Engineer: The target is a DUF600 family protein from Actinomycetes. I have its sequence and that of an 80-residue minibinder.

Target: MTVPDIEVDYDSAESILEVIGRCLRVDRKLNQRKPWDGFVVVSGYEPGHSAHQAWRFVGEETQITTVSSLNPAFNKALIVRLRELTADPERGDWQTWIARYDLASDSFDHTFLWPGEDNGYNVLAYDTPMSAIEKLNPADQAE

Starting binder: MRELLVERDRFEIFLERLSEEVFEFTINILDGGRVVIEGPMAVDASLSEAAREELLRRMIEKARVLQRQWEYLREKRRRR

Where is the binding site?

Analyst: It spans the target's strand residues E46, H49 to Q53 and E61 to I64, the loop from V123 to T128, and helical residues including K29, M130 and E134. The binder's fourth strand makes backbone hydrogen bonds to target G48 and S50, while its helix runs past H49, Y126 and M130. All structures and outcomes here are computed, with no experimental check.

Engineer: The first step makes L18M and E38R in the binder. L18 rests on target L70, and E38 forms a salt bridge with target K29 and touches T66. What happens?

Analyst: The pair is predicted to be neutral, so the parent sequence stays. M18 keeps the L70 contact, while R38 loses the salt bridge and only grazes T65 and T66. That charge pair appears dispensable.

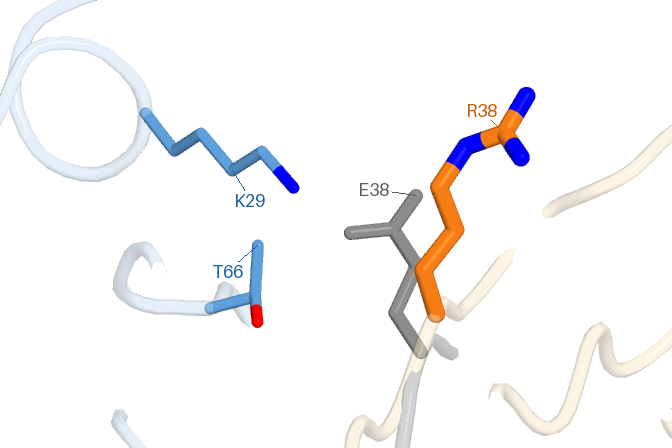
E38R near target K29 and T66, with the old side chain gray, the new one orange and target residues blue. The close-ups each come from a single predicted structure, whose polar contacts are dashed; the text follows the consensus of the predictions, so the two can differ.

Engineer: What about L66I with R80H? Binder L66 brushes target Q53, and R80 has no lasting contact.

Analyst: Predicted binding is about the same, and neither is kept. I66 still skims Q53 and H80 stays free, so both positions seem peripheral.

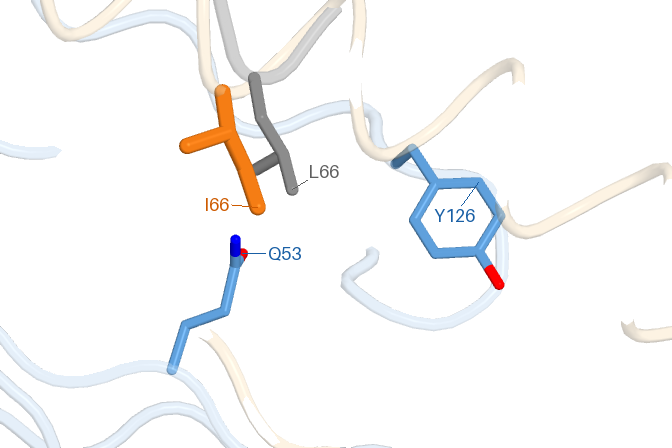
L66I with target Q53 and Y126.

Engineer: F23Y adds a hydroxyl in the binder's third strand, at a residue with no steady target contact. Does it matter?

Analyst: It is predicted to be neutral and is left behind. Y23 finds no partner either. Binder Q69 loses its hydrogen bond to target Q53, as in both earlier steps, without evident cost.

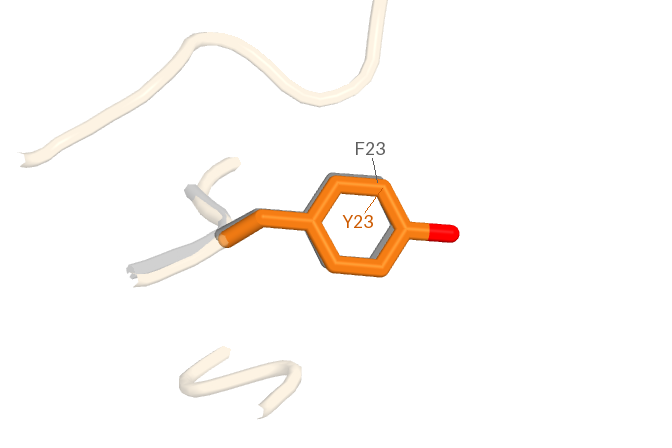
F23Y, with no target residue close enough to draw.

Engineer: And I60L, at a helix position that also makes no steady contact with the target?

Analyst: This is a better predicted binder and becomes the parent sequence. L60 still does not engage the target. Binder L47 now meets target G48, but it did so in the neutral first step too, so contacts don't explain the gain. Leucine generally suits helices better than isoleucine, which may help.

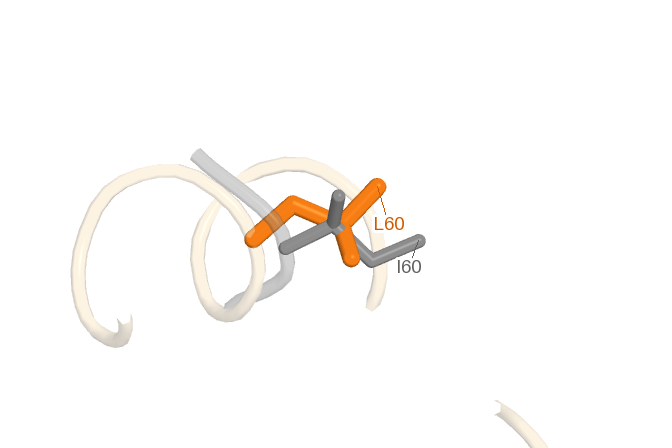
I60L, with no target residue within drawing range.

Engineer: Next come E12A and V22E, two strand residues without stable target contacts. How do they fare?

Analyst: The variant is predicted to bind more weakly and is dropped. A12 touches nothing on the target, E22 just reaches target K76, and binder L18 leaves target L70. Both substitutions could affect the binder's sheet, but I can't separate them.

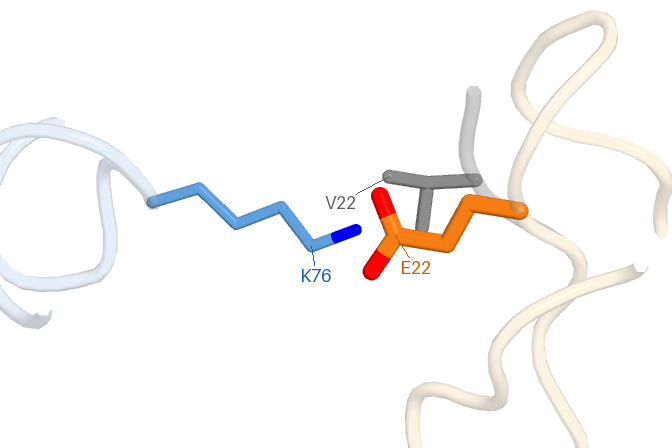
V22E beside target K76.

Engineer: Binder Q69 hydrogen-bonds to target Q53 and the T128 backbone, and lies against M130. What does Q69E do?

Analyst: It is predicted to weaken binding, so Q69 stays. E69 contacts P129 and M130 and bonds to the M130 backbone, but loses both original hydrogen bonds. Glutamate cannot donate a hydrogen bond as glutamine's amide can, and its charge may be costly in this enclosed spot.

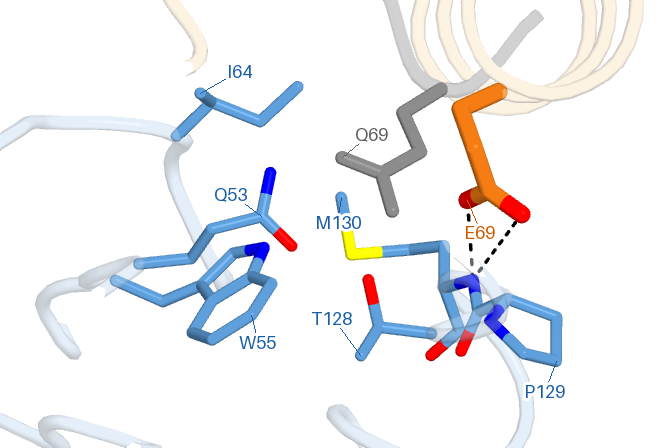
Q69E among target Q53, W55, I64, T128, P129 and M130.

Engineer: G39Y puts a ring in the binder's fourth strand, where glycine has no steady contact. What is the result?

Analyst: It is predicted to bind far more tightly and becomes the parent sequence. Y39 lies against target A51 and Q53 and hydrogen-bonds to the V123 backbone. Binder P40 also gains target S69, though L18 loses L70. The ring probably fills empty space, with its hydroxyl linking to the target's loop.

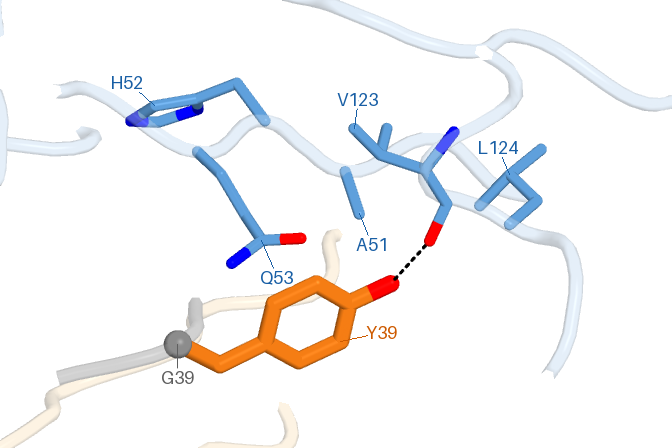
G39Y with target A51, H52, Q53, V123 and L124.

Engineer: Binder E61 now leans on target Y126. What if E61Q removes its charge?

Analyst: That is predicted to be neutral, and E61 remains. Glutamine makes the same contact, suggesting that shape matters more than charge here.

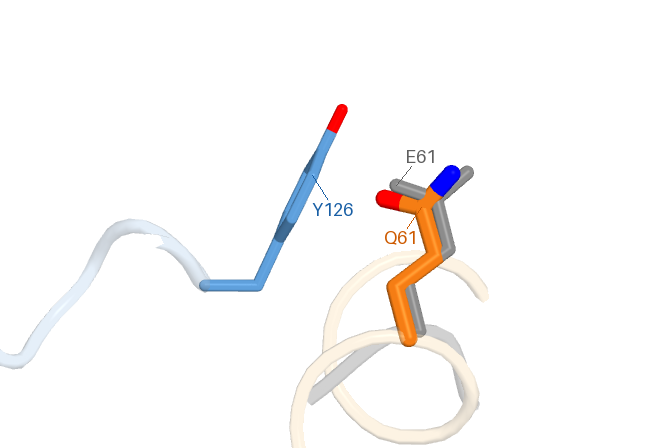
E61Q next to target Y126.

Engineer: Binder R58 has a salt bridge to target E46, and both touches and hydrogen-bonds to Y126. How does R58N compare?

Analyst: It is neither a better nor a poorer predicted binder, so R58 stays. N58 gives up the salt bridge but retains both interactions with Y126, which seem to be enough.

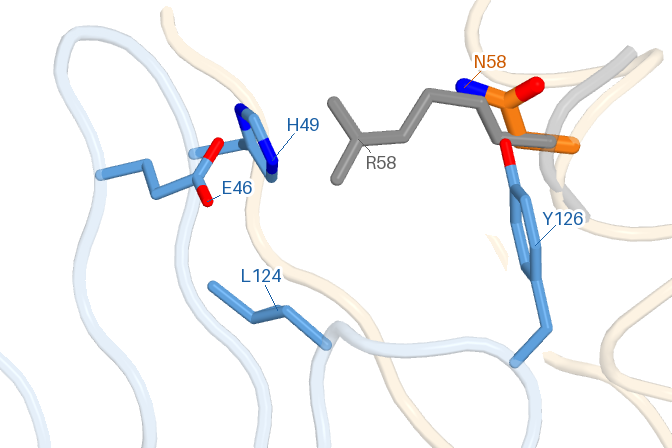
R58N with target E46, H49, L124 and Y126.

Engineer: And R58Y, replacing that same arginine between E46 and Y126?

Analyst: Tyrosine is predicted to be strongly deleterious and is discarded. Y58 presses on target L124 and Y126 and bonds to the L124 backbone, but loses the salt bridge and the Y126 hydrogen bond. Binder P40 also leaves target S69. Since asparagine manages without the salt bridge, the likelier problem is a rigid ring crowding the loop.

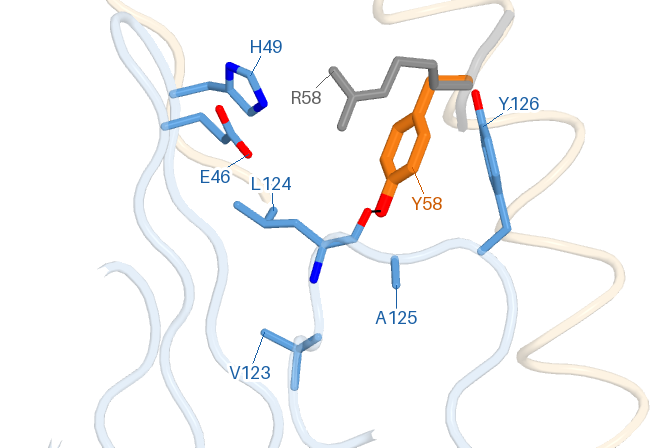
R58Y with target E46, H49 and V123 to Y126.

Engineer: Binder L55 sits against target H49. What comes of shortening it with L55V?

Analyst: The result is a poorer predicted binder, so leucine stays. V55 still contacts H49, and binder V43 joins it. Valine may cover the ring less well, and its branching near the backbone is less suited to a helix.

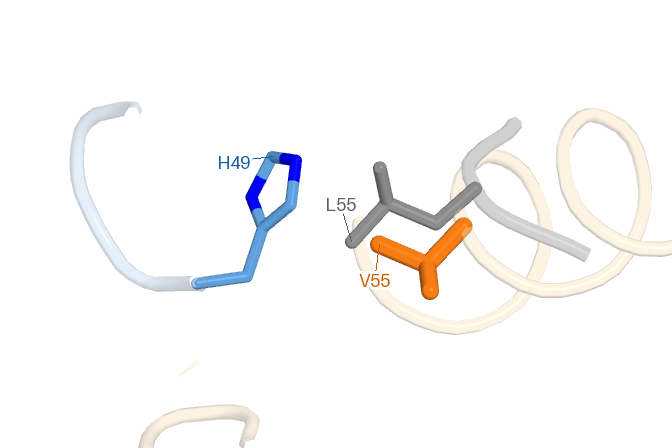
L55V against target H49.

Engineer: What about E38D, which shortens the binder's acid paired with target K29?

Analyst: It is predicted to be neutral and isn't adopted. D38 keeps the salt bridge, touches T66 and bonds to it through its own backbone. Together with the earlier arginine, this suggests a tolerant position.

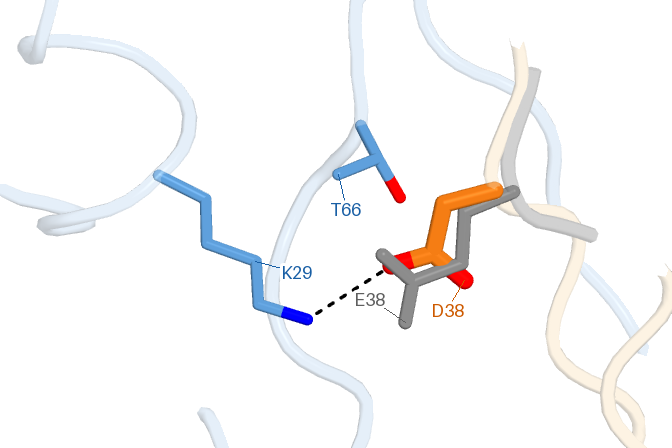
E38D with target K29 and T66.

Engineer: V22E returns, this time with I37H. Binder V22 has no steady contact, and I37 rests on target I64. What is the outcome?

Analyst: Together they are predicted to strengthen binding, and both enter the parent sequence. H37 keeps the I64 contact and adds a hydrogen bond to target Q53, while E22 only brushes target K76. Binder K62 gains a bond to T128, and R58 loses its bond to Y126. Histidine plausibly suits a spot with both polar and nonpolar neighbors, but neither substitution appears alone.

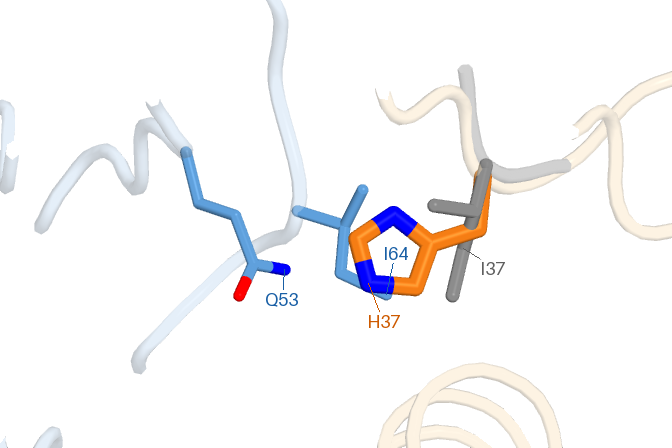
I37H with target Q53 and I64.

Engineer: With binder E22 only grazing target K76, what does E22D change?

Analyst: Predicted binding holds level, so E22 stays. D22 forms a salt bridge with K76, but a likely exposed charge pair competes with water and may add little.

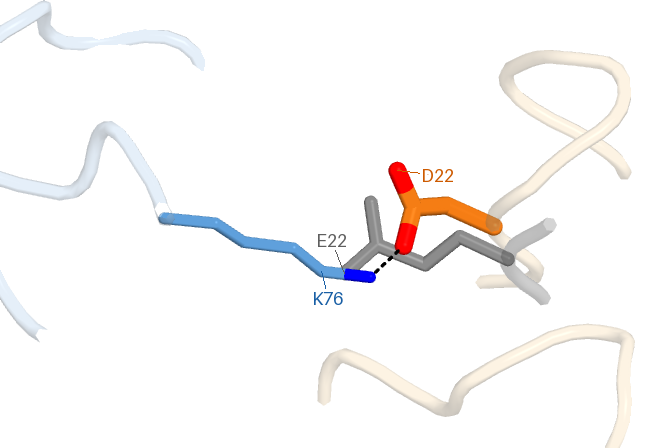
E22D beside target K76.

Engineer: Now L55I with V65Y. Binder L55 contacts target H49, and V65 contacts Y126. How does that go?

Analyst: This variant is predicted to bind much more weakly, and neither substitution is kept. I55 still meets H49. Y65 spreads over target Y126 to T128 and bonds to the T128 backbone, but binder H37 and Q69 lose their bonds to Q53, and K62 loses its bond to T128. The ring may disrupt that network, though isoleucine branches like the unfavorable valine at 55 and could share the blame.

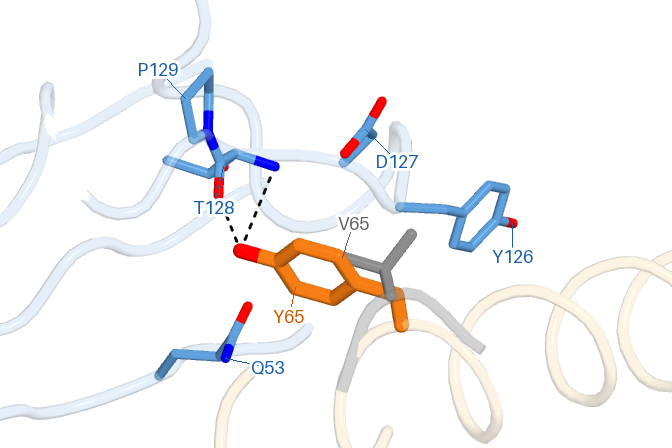
V65Y with target Q53 and Y126 to P129.

Engineer: What of Y39V with Q69K? Binder Y39 contacts target A51, Q53 and the V123 backbone, while Q69 contacts Q53, T128 and M130.

Analyst: The pair is predicted to weaken binding greatly and is dropped. The binder has no reliable placement, so I can't describe new contacts. Valine lacks tyrosine's reach and hydroxyl, and lysine puts a charge where glutamate already fares poorly. Either or both could be responsible.

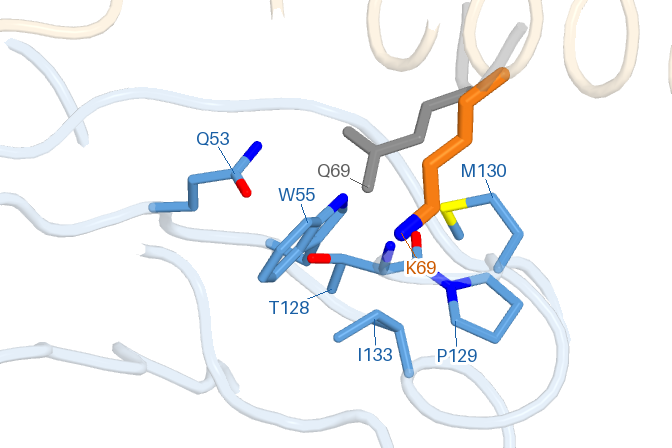
Q69K, overlaid on the earlier design's pose, with target Q53, W55, T128, P129, M130 and I133.

Engineer: Binder R77 makes a salt bridge with target E61. What does R77W do?

Analyst: It is predicted to be neutral, and the parent sequence stands. W77 lies against target E60 and E61, while the salt bridges from both position 77 and binder R80 disappear. The new surface contact may offset them, or this edge may contribute little.

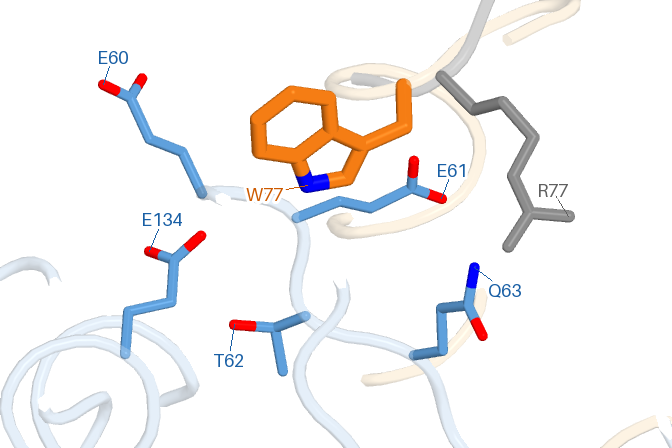
R77W with target E60 to Q63 and E134.

Engineer: And M41F, where the binder's methionine covers target H49 and A51?

Analyst: It is predicted to bind about as tightly, so M41 remains. F41 keeps H49 and trades A51 for L124, apparently an even exchange of nonpolar contact.

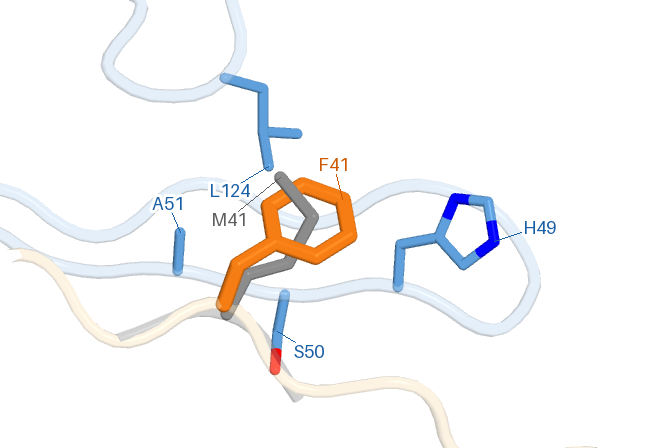
M41F with target H49, S50, A51 and L124.

Engineer: Binder P40 nestles against target S69. What follows from P40G?

Analyst: The substitution is predicted to be neutral and isn't carried forward. G40 only skims target S50 to H52. Binder H37 loses its Q53 bond, E38 its K29 salt bridge and M41 its A51 contact. The contacts don't explain why this costs so little, but they caution against crediting H37's hydrogen bond alone for the earlier gain.

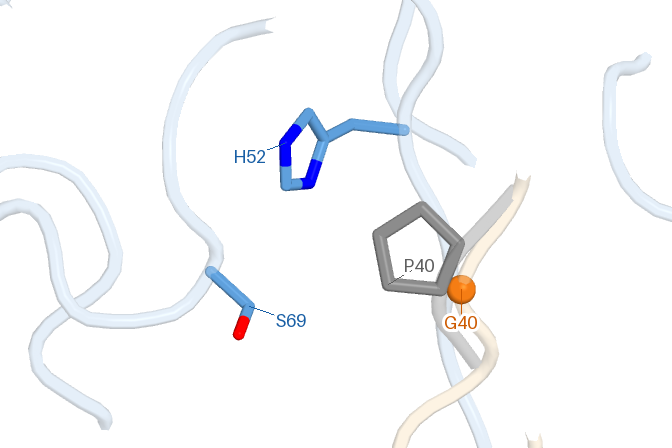
P40G with target H52 and S69.

Engineer: Which design is best overall?

Analyst: The one carrying V22E, I37H, G39Y and I60L. It is a far better predicted binder than the start, with a confidently modelled interface.

Final binder: MRELLVERDRFEIFLERLSEEEFEFTINILDGGRVVHEYPMAVDASLSEAAREELLRRMLEKARVLQRQWEYLREKRRRR

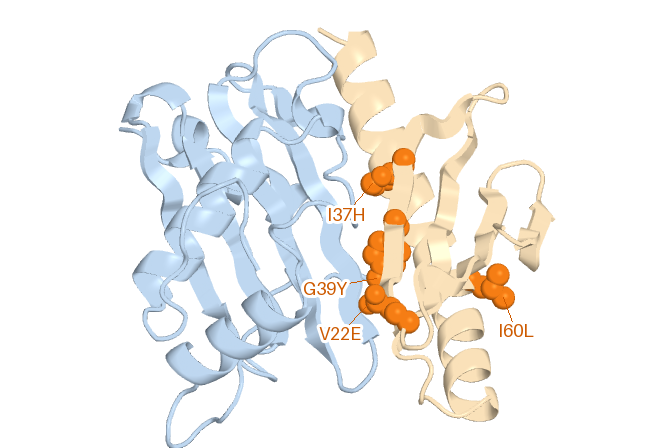
The final complex, with the target pale blue, the binder pale orange and side chains that differ from the start as orange spheres.

Engineer: So what does this target want from a binder?

Analyst: The predictions favor a strand whose backbone pairs with target G48 and S50, through binder D44 and A42, and a tyrosine at binder 39 reaching across target A51 and Q53 to V123. That tyrosine is the clearest single gain. Beside it, they favor methionine or phenylalanine at 41 against target H49, and histidine at 37 together with glutamate at 22.

In the binder's helix, they favor leucine at 55 and 60, a polar side chain such as arginine or asparagine at 58, and glutamine at 69 between target Q53, T128 and M130. In the final model, K62 bonds to the target's loop, and Y72 and L73 cover M130, though no step varies them.

The predictions argue against tyrosine at 58, valine at 55 and glutamate at 69. Tyrosine at 65 and lysine at 69 are also suspect, but appear only in pairs. Salt bridges to target K29, E46, E61 and K76 change with little predicted effect, so fit around Q53 and the V123 to T128 loop seems to matter more than extra charge pairs.